Mutating a nanobody against a YhbY family RNA-binding protein

The starting design is a 114-residue nanobody that sits across the N-terminal segment, helices and a strand of its target, a YhbY family RNA-binding protein from a Pseudomonadota bacterium. All structures and binding effects here are computed, not measured.

Target sequence: MIFDAATKKRLRADAHQIKPVVMIGQQGHTAAVAAAIDEALVDHELIKVRLRGIERDRRKNVMADICRDLDAEFVALIGTVATLYRARPKKDD

Starting nanobody: DVQLQESGGGLVQAGGSLRLSCAASGSTSGINSMGWWRQAPGKEREFVARIGISEVTNLADSVKGRFTISIDSAENTLALQMNRLKPEDTAVYYCFAYRGRKYWGQGTQVTVSS

Predicted structure:
Amino acid sequence: MIFDAATKKRLRADAHQIKPVVMIGQQGHTAAVAAAIDEALVDHELIKVRLRGIERDRRKNVMADICRDLDAEFVALIGTVATLYRARPKKDD
Amino acid sequence: DVQLQESGGGLVQAGGSLRLSCAASGSTSGINSMGWWRQAPGKEREFVARIGISEVTNLADSVKGRFTISIDSAENTLALQMNRLKPEDTAVYYCFAYRGRKYWGQGTQVTVSS
Repeated sequence: MIFDAATKKRLRADAHQIKPVVMIGQQGHTAAVAAAIDEALVDHELIKVRLRGIERDRRKNVMADICRDLDAEFVALIGTVATLYRARPKKDD
Repeated sequence: DVQLQESGGGLVQAGGSLRLSCAASGSTSGINSMGWWRQAPGKEREFVARIGISEVTNLADSVKGRFTISIDSAENTLALQMNRLKPEDTAVYYCFAYRGRKYWGQGTQVTVSS
């Protein structure tokens, strides 16, 4: 079963325990930001990203575009904090 | 581990509609994201739409307002409803799924005649 409710709940609960590890400034979706998020996803799989200086109307689109480019899941956006997920490949899969 | 099978492609006149389906099988419980990319002859594969586990959708600007992406979690089926089709929508449409890495279907041809 894809996108099951238990998996969604677990990701959101795990996100509650983490703090932001990447900051996105006024310039938004830059190559440097994409690289930092990619590295953080490799390191942690589940991360928070804080957006500073980005208008409320633009935040979701900026994050959605970044996630599309990085094959990451856009789990949630609450205020100025986005939660992103991307599992690392497993050798057995 | 994940197998993807597209269906629903075909020939349609401009202004018409098609509904693509993608059935996922195998190790589906870890899939976090599914979507569609397309490739026209002589062009690079381009993003069309995706839907993630949070049910947030993301569509390419060229298809917003015309295409709708949806998922039936119980049936493990992804759908793309394509309305008001244009000749420039002609392409092979590939289903993808992300489960630790990207998995691709074999593609289904969509041809929109003027």

Numbering is sequential along each chain, with no antibody scheme. CDR1 and nearby framework residues gather around target I2. CDR2 lies against target F3, T7 and K8 and hydrogen-bonds to E73, while CDR3 forms salt bridges with target D71 and D93. Each trial mutates the parent sequence, meaning the best nanobody so far.

Trial 1 is I31Y/I53L. Binder I31 touches target I2, while I53 rests against target F3, T7, K8 and E73. Versus the parent sequence, the pair is predicted to bind worse. No reliable pose emerges, so contacts cannot explain the loss.

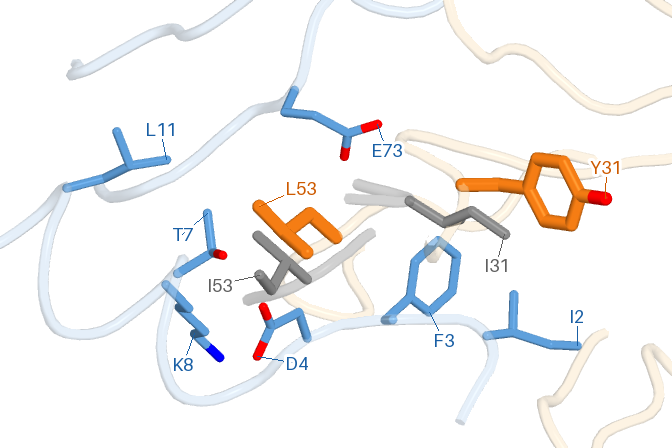
I31Y/I53L near target I2, F3 and E73, with old side chains gray, new ones orange and target residues blue. The close-ups each come from a single predicted structure, whose polar contacts are dashed; the text goes by what most predictions agree on, which may be fewer bonds.

Trial 2 is G52H, at a CDR2 glycine that only grazes target F3 and E73. With this mutation, predicted binding goes up sharply, and it joins the parent sequence. The histidine lies against target E73 and F74 and hydrogen-bonds to the F74 backbone, probably filling unused space along the strand. CDR1 also gains hydrogen bonds to target D4 and T7, although the backbones of binder I53 and S54 lose theirs to E73.

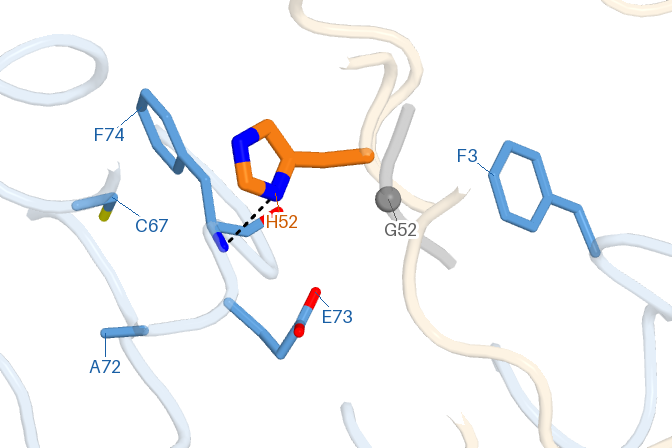
G52H beside target F3, E73 and F74.

Trial 3, H52G/K102Y, changes that histidine and the CDR3 lysine that pairs with target D71. The predicted effect is strongly unfavorable. The variant has no dependable pose, but giving up both the strand contact and a positive charge is a plausible cause.

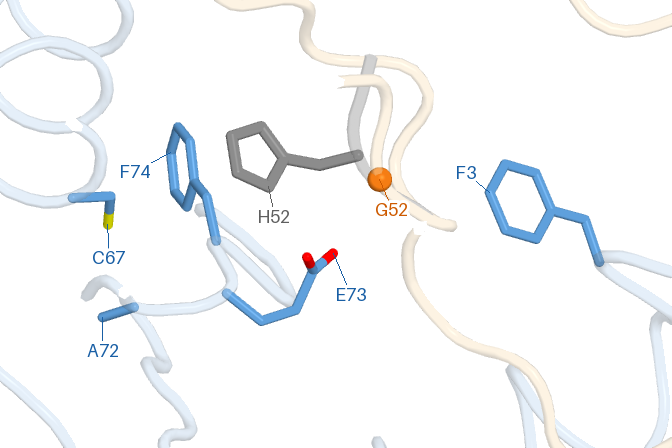
H52G beside target A72, E73 and F74.

Trial 4 is S54K/G100D. Binder S54 hydrogen-bonds to the backbone of target F74 and touches V75, while G100 just brushes target A87. Versus the parent sequence, the variant is predicted to bind far worse. It cannot be placed with confidence, and either new charge could be responsible.

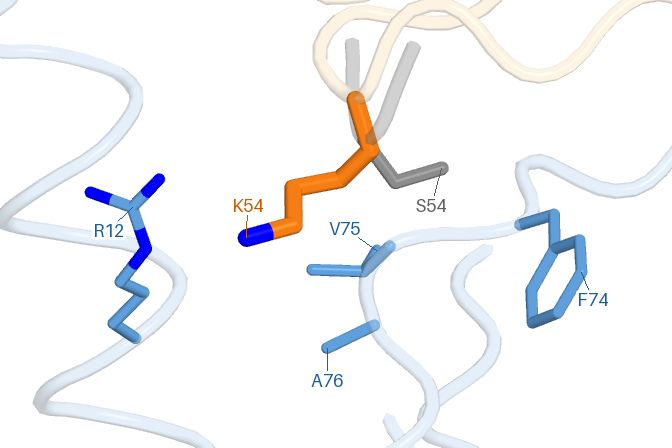
S54K near target R12, F74 and V75.

Trial 5 is S29W/I53Y. Binder S29 hydrogen-bonds to target D4, and I53 nestles among target F3, T7, K8 and L11. With these mutations, predicted binding drops steeply. No clear pose results, perhaps because one or both rings are too bulky.

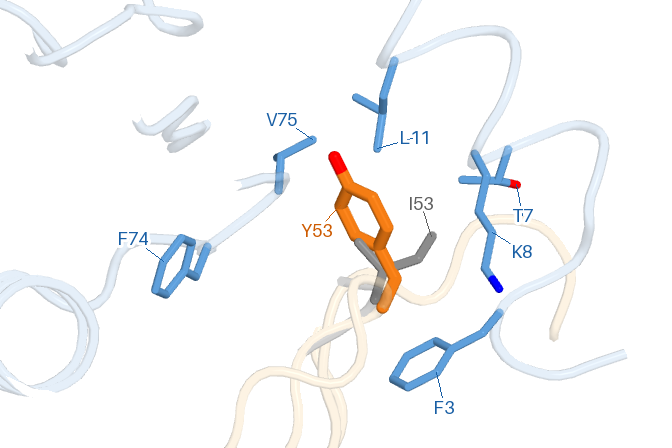
I53Y, overlaid on the parent pose, among target F3, T7, K8 and L11.

Trial 6, S54D/K102D, replaces the serine bonded to target F74 and the lysine paired with target D71. The computed effect on binding is strongly unfavorable. Without a trustworthy pose the reason is a guess, but an aspartate at 102 could repel target D71.

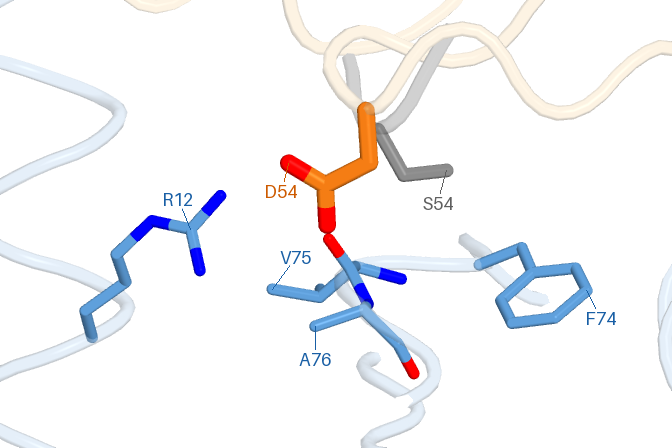
S54D, overlaid on the parent pose, near target F74, V75 and A76.

Trial 7 is I31M/S54Y. Binder I31 now only skims target F3, and S54 still meets target F74 and V75. The pair is expected to bind far worse than the parent sequence. Its placement is uncertain, leaving no contacts to show which mutation matters.

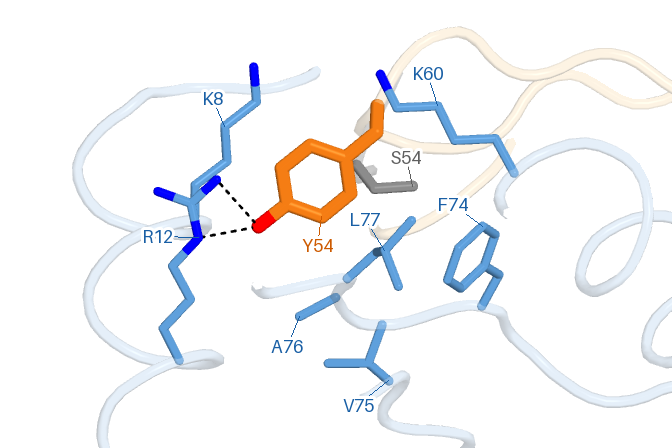
S54Y near target F74, V75, A76 and L77.

Trial 8, S54I/Y98K, changes the same serine and a CDR3 tyrosine that leans on target E73. Predicted binding goes up, and both mutations are carried forward. Binder I54 trades a hydrogen bond for packing along target F74, V75 and A76. K98 forms salt bridges with target D71 and E73 and hydrogen-bonds to the D71 backbone. A branched hydrophobe on a nonpolar stretch and a positive charge between two acids both make sense, though their contributions cannot be separated. Binder R50 and E55 lose salt bridges along the way.

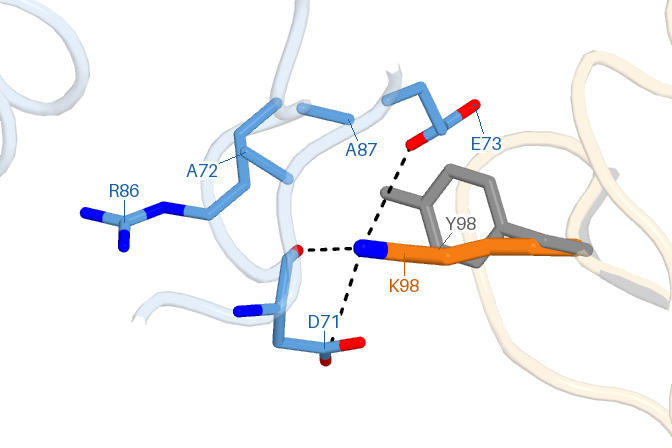
Y98K beside target D71, A72 and E73.

Trial 9 is R50G/R101Q. Binder R50 hydrogen-bonds to the backbone of target A72, while R101 hardly reaches target D93. The predicted effect is unfavorable. Neither replacement keeps a steady contact, and binder K98 loses its salt bridge to target E73, suggesting that at least one arginine supports this polar network.

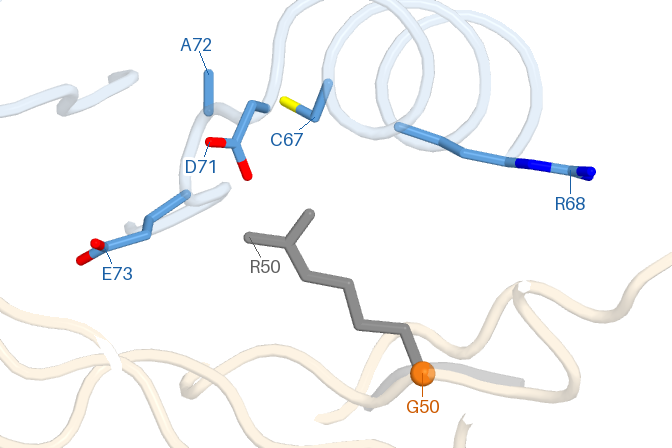
R50G near target C67, A72 and E73.

Trial 10 is S29M/S33R, both in CDR1. S29 hydrogen-bonds to target D4 and T7, and S33 lightly touches target F3 and E73. Versus the parent sequence, the variant is predicted to bind far worse, and it finds no convincing pose. Lost hydrogen bonds or crowding may outweigh any attraction between the arginine and target E73.

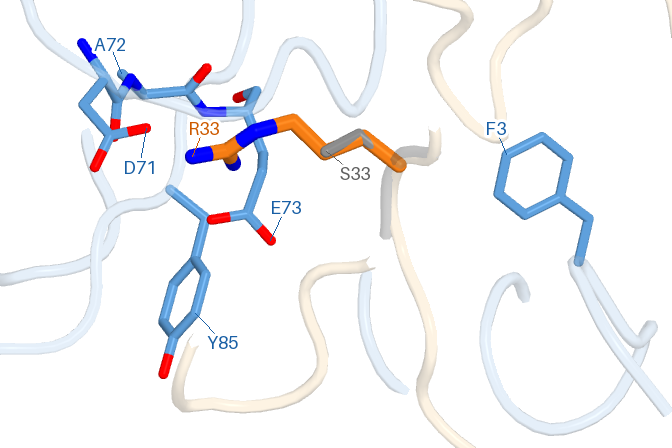
S33R, overlaid on the parent pose, near target F3, E73 and Y85.

Trial 11 is H52G/K98R. Binder H52 holds target E73 and F74, and K98 bridges target D71 and E73. With these mutations, predicted binding falls sharply. The nanobody shifts, and CDR1 loses its hydrogen bonds to target D4 and T7. G52 makes little contact, while R98 keeps the salt bridge to target D71 but loses E73 and approaches the positive target R86. Both the missing anchor and repulsion may contribute.

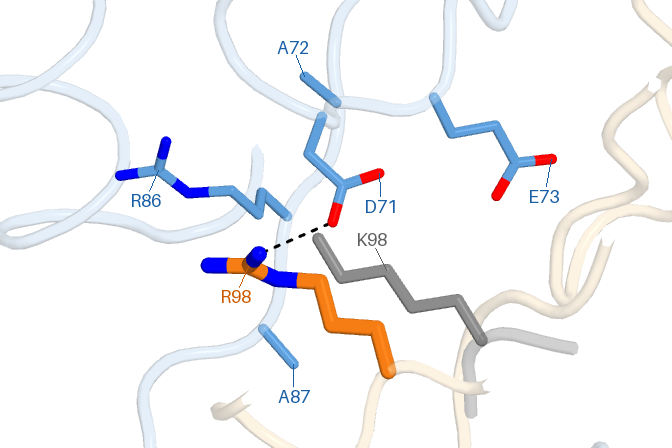
K98R near target D71, E73 and R86.

Trial 12 is N32L/K102R. Binder N32 touches and hydrogen-bonds to target E73, and K102 pairs with target D71. The predicted effect is favorable, and both mutations enter the parent sequence. L32 lies against target E73 and Y85, and R102 keeps the salt bridge. Target E73 gains a hydrogen bond from binder S33 and a salt bridge from R50, so the design seems to add nonpolar packing while keeping that acid satisfied. Neither mutation can be credited alone.

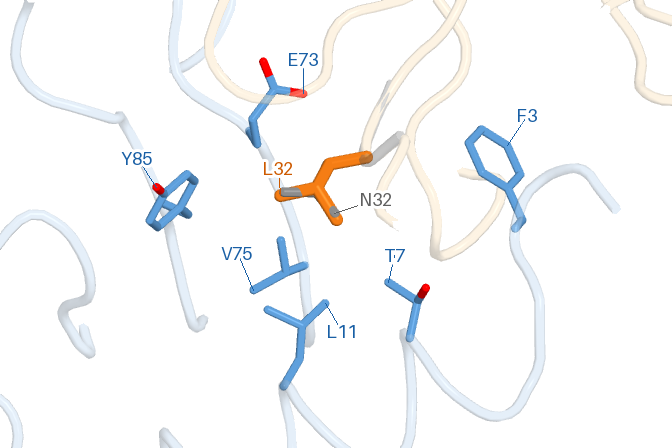
N32L beside target E73, V75 and Y85.

Trial 13 applies H52G/K98R to this new parent sequence, where H52 still bonds to target F74 and K98 still bridges target D71 and E73. The variant is predicted to bind about equally well, and the parent stays. G52 again gives up the strand contacts, but R98 now reaches both acids, and binder T28 and I71 settle against target I2. The contrast with trial 11 suggests that N32L/K102R makes the interface more tolerant of this pair.

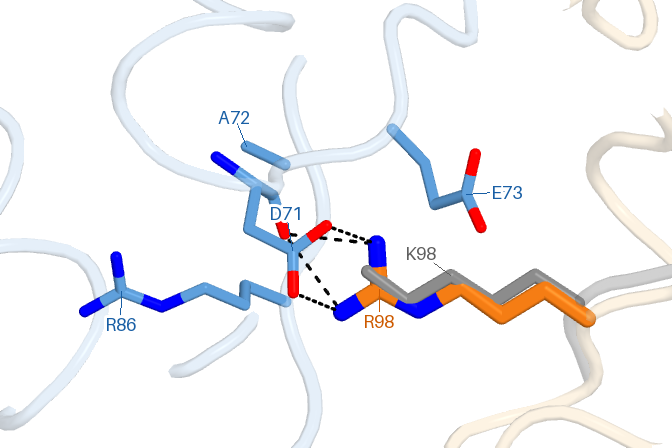
K98R beside target D71, A72 and E73.

Trial 14 is S33N/R102N. Binder S33 hydrogen-bonds to target E73, and R102 pairs with target D71. With this pair, predicted binding goes far down. N33 keeps the hydrogen bond, but N102 has no stable contact, and binder R50 lets go of the target backbone at C67 and A72. The lost charge is a likely factor, though the larger residue at 33 may also disturb its neighbors.

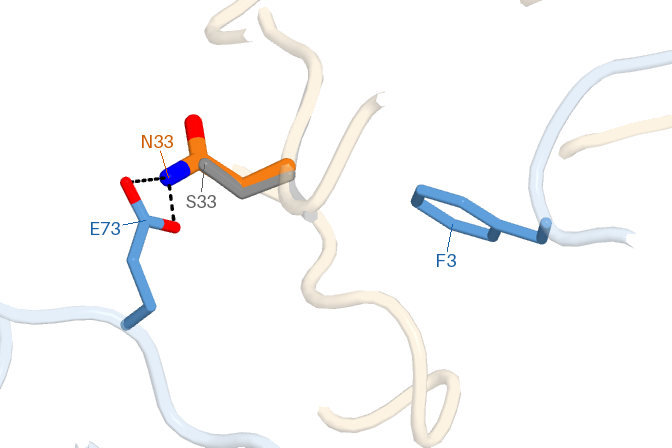
S33N beside target F3 and E73.

Trial 15 is S29H/N58L. Binder S29 hydrogen-bonds to target T7, while N58 touches target A64 and hydrogen-bonds to D65 and R68. The computed effect on binding is unfavorable. H29 scarcely meets the target, L58 keeps only packing against target R68, and binder F47 and L59 lose contact with that arginine. Both sites appear to suit small hydrogen-bonding side chains.

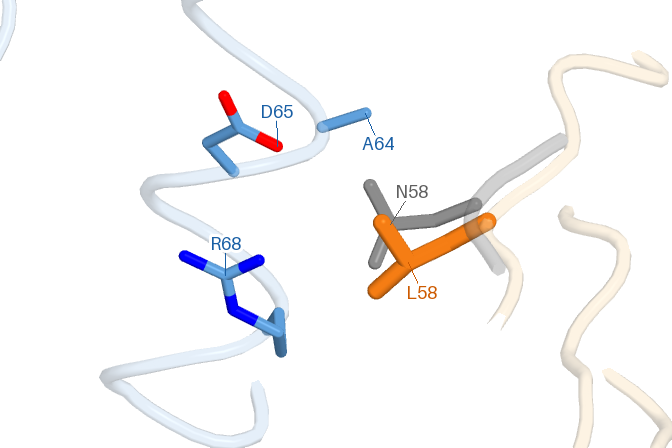
N58L beside target A64, D65 and R68.

Trial 16 is H52V alone, replacing the histidine that lies on target E73 and F74. Versus the parent sequence, it is predicted to bind worse. Valine still touches target F74 but cannot hydrogen-bond through its side chain, and bonds to target C67 and R68 also disappear. Since glycine is tolerated alongside K98R in trial 13, the missing F74 bond may not be the whole story, and valine's branched shape may fit poorly.

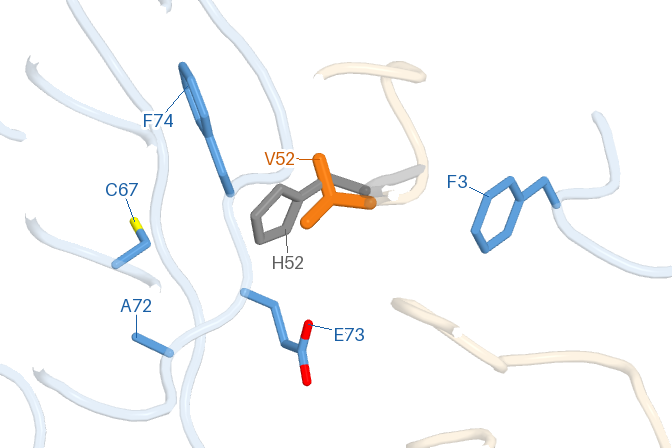
H52V near target C67, E73 and F74.

The best design overall comes from trial 12 and carries N32L/G52H/S54I/Y98K/K102R. It is predicted to bind far better than the start, with a confidently modelled interface.

Final nanobody: DVQLQESGGGLVQAGGSLRLSCAASGSTSGILSMGWWRQAPGKEREFVARIHIIEVTNLADSVKGRFTISIDSAENTLALQMNRLKPEDTAVYYCFAKRGRRYWGQGTQVTVSS

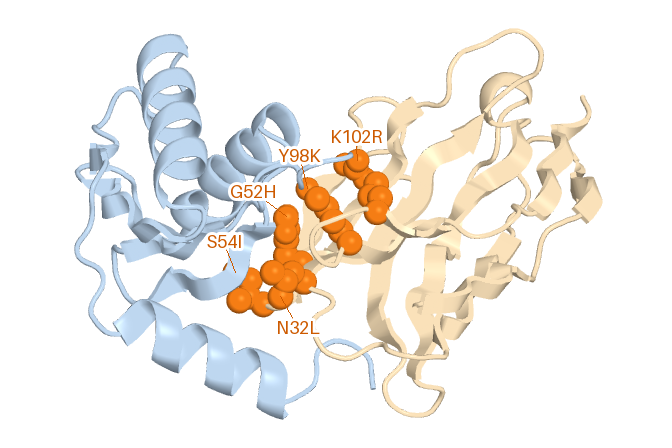
The final complex, with the target pale blue, the binder pale orange and side chains that differ from the start as orange spheres.

The predictions favor a binder that follows the target from D71 to A76, matching its acidic and then nonpolar chemistry. On the binder, that means positive side chains at 50, 98 and 102 for target D71 and E73, leucine at 32 against target Y85, and isoleucine at 54 along target F74 to A76. Histidine at 52, reaching the strand backbone, is the only gain traced to a single mutation, though its importance seems to depend on the surrounding sequence.

Around this core, the predictions favor keeping binder I53 against target F3, T7 and K8, and small polar residues at 29, 33 and 58. They disfavor valine at 52, removing the positive charge at 50 or 102, bulky residues at 29 or 33, and charged or aromatic ones at 54. All but the first of these cautions come from paired mutations, so they remain tentative for any single position.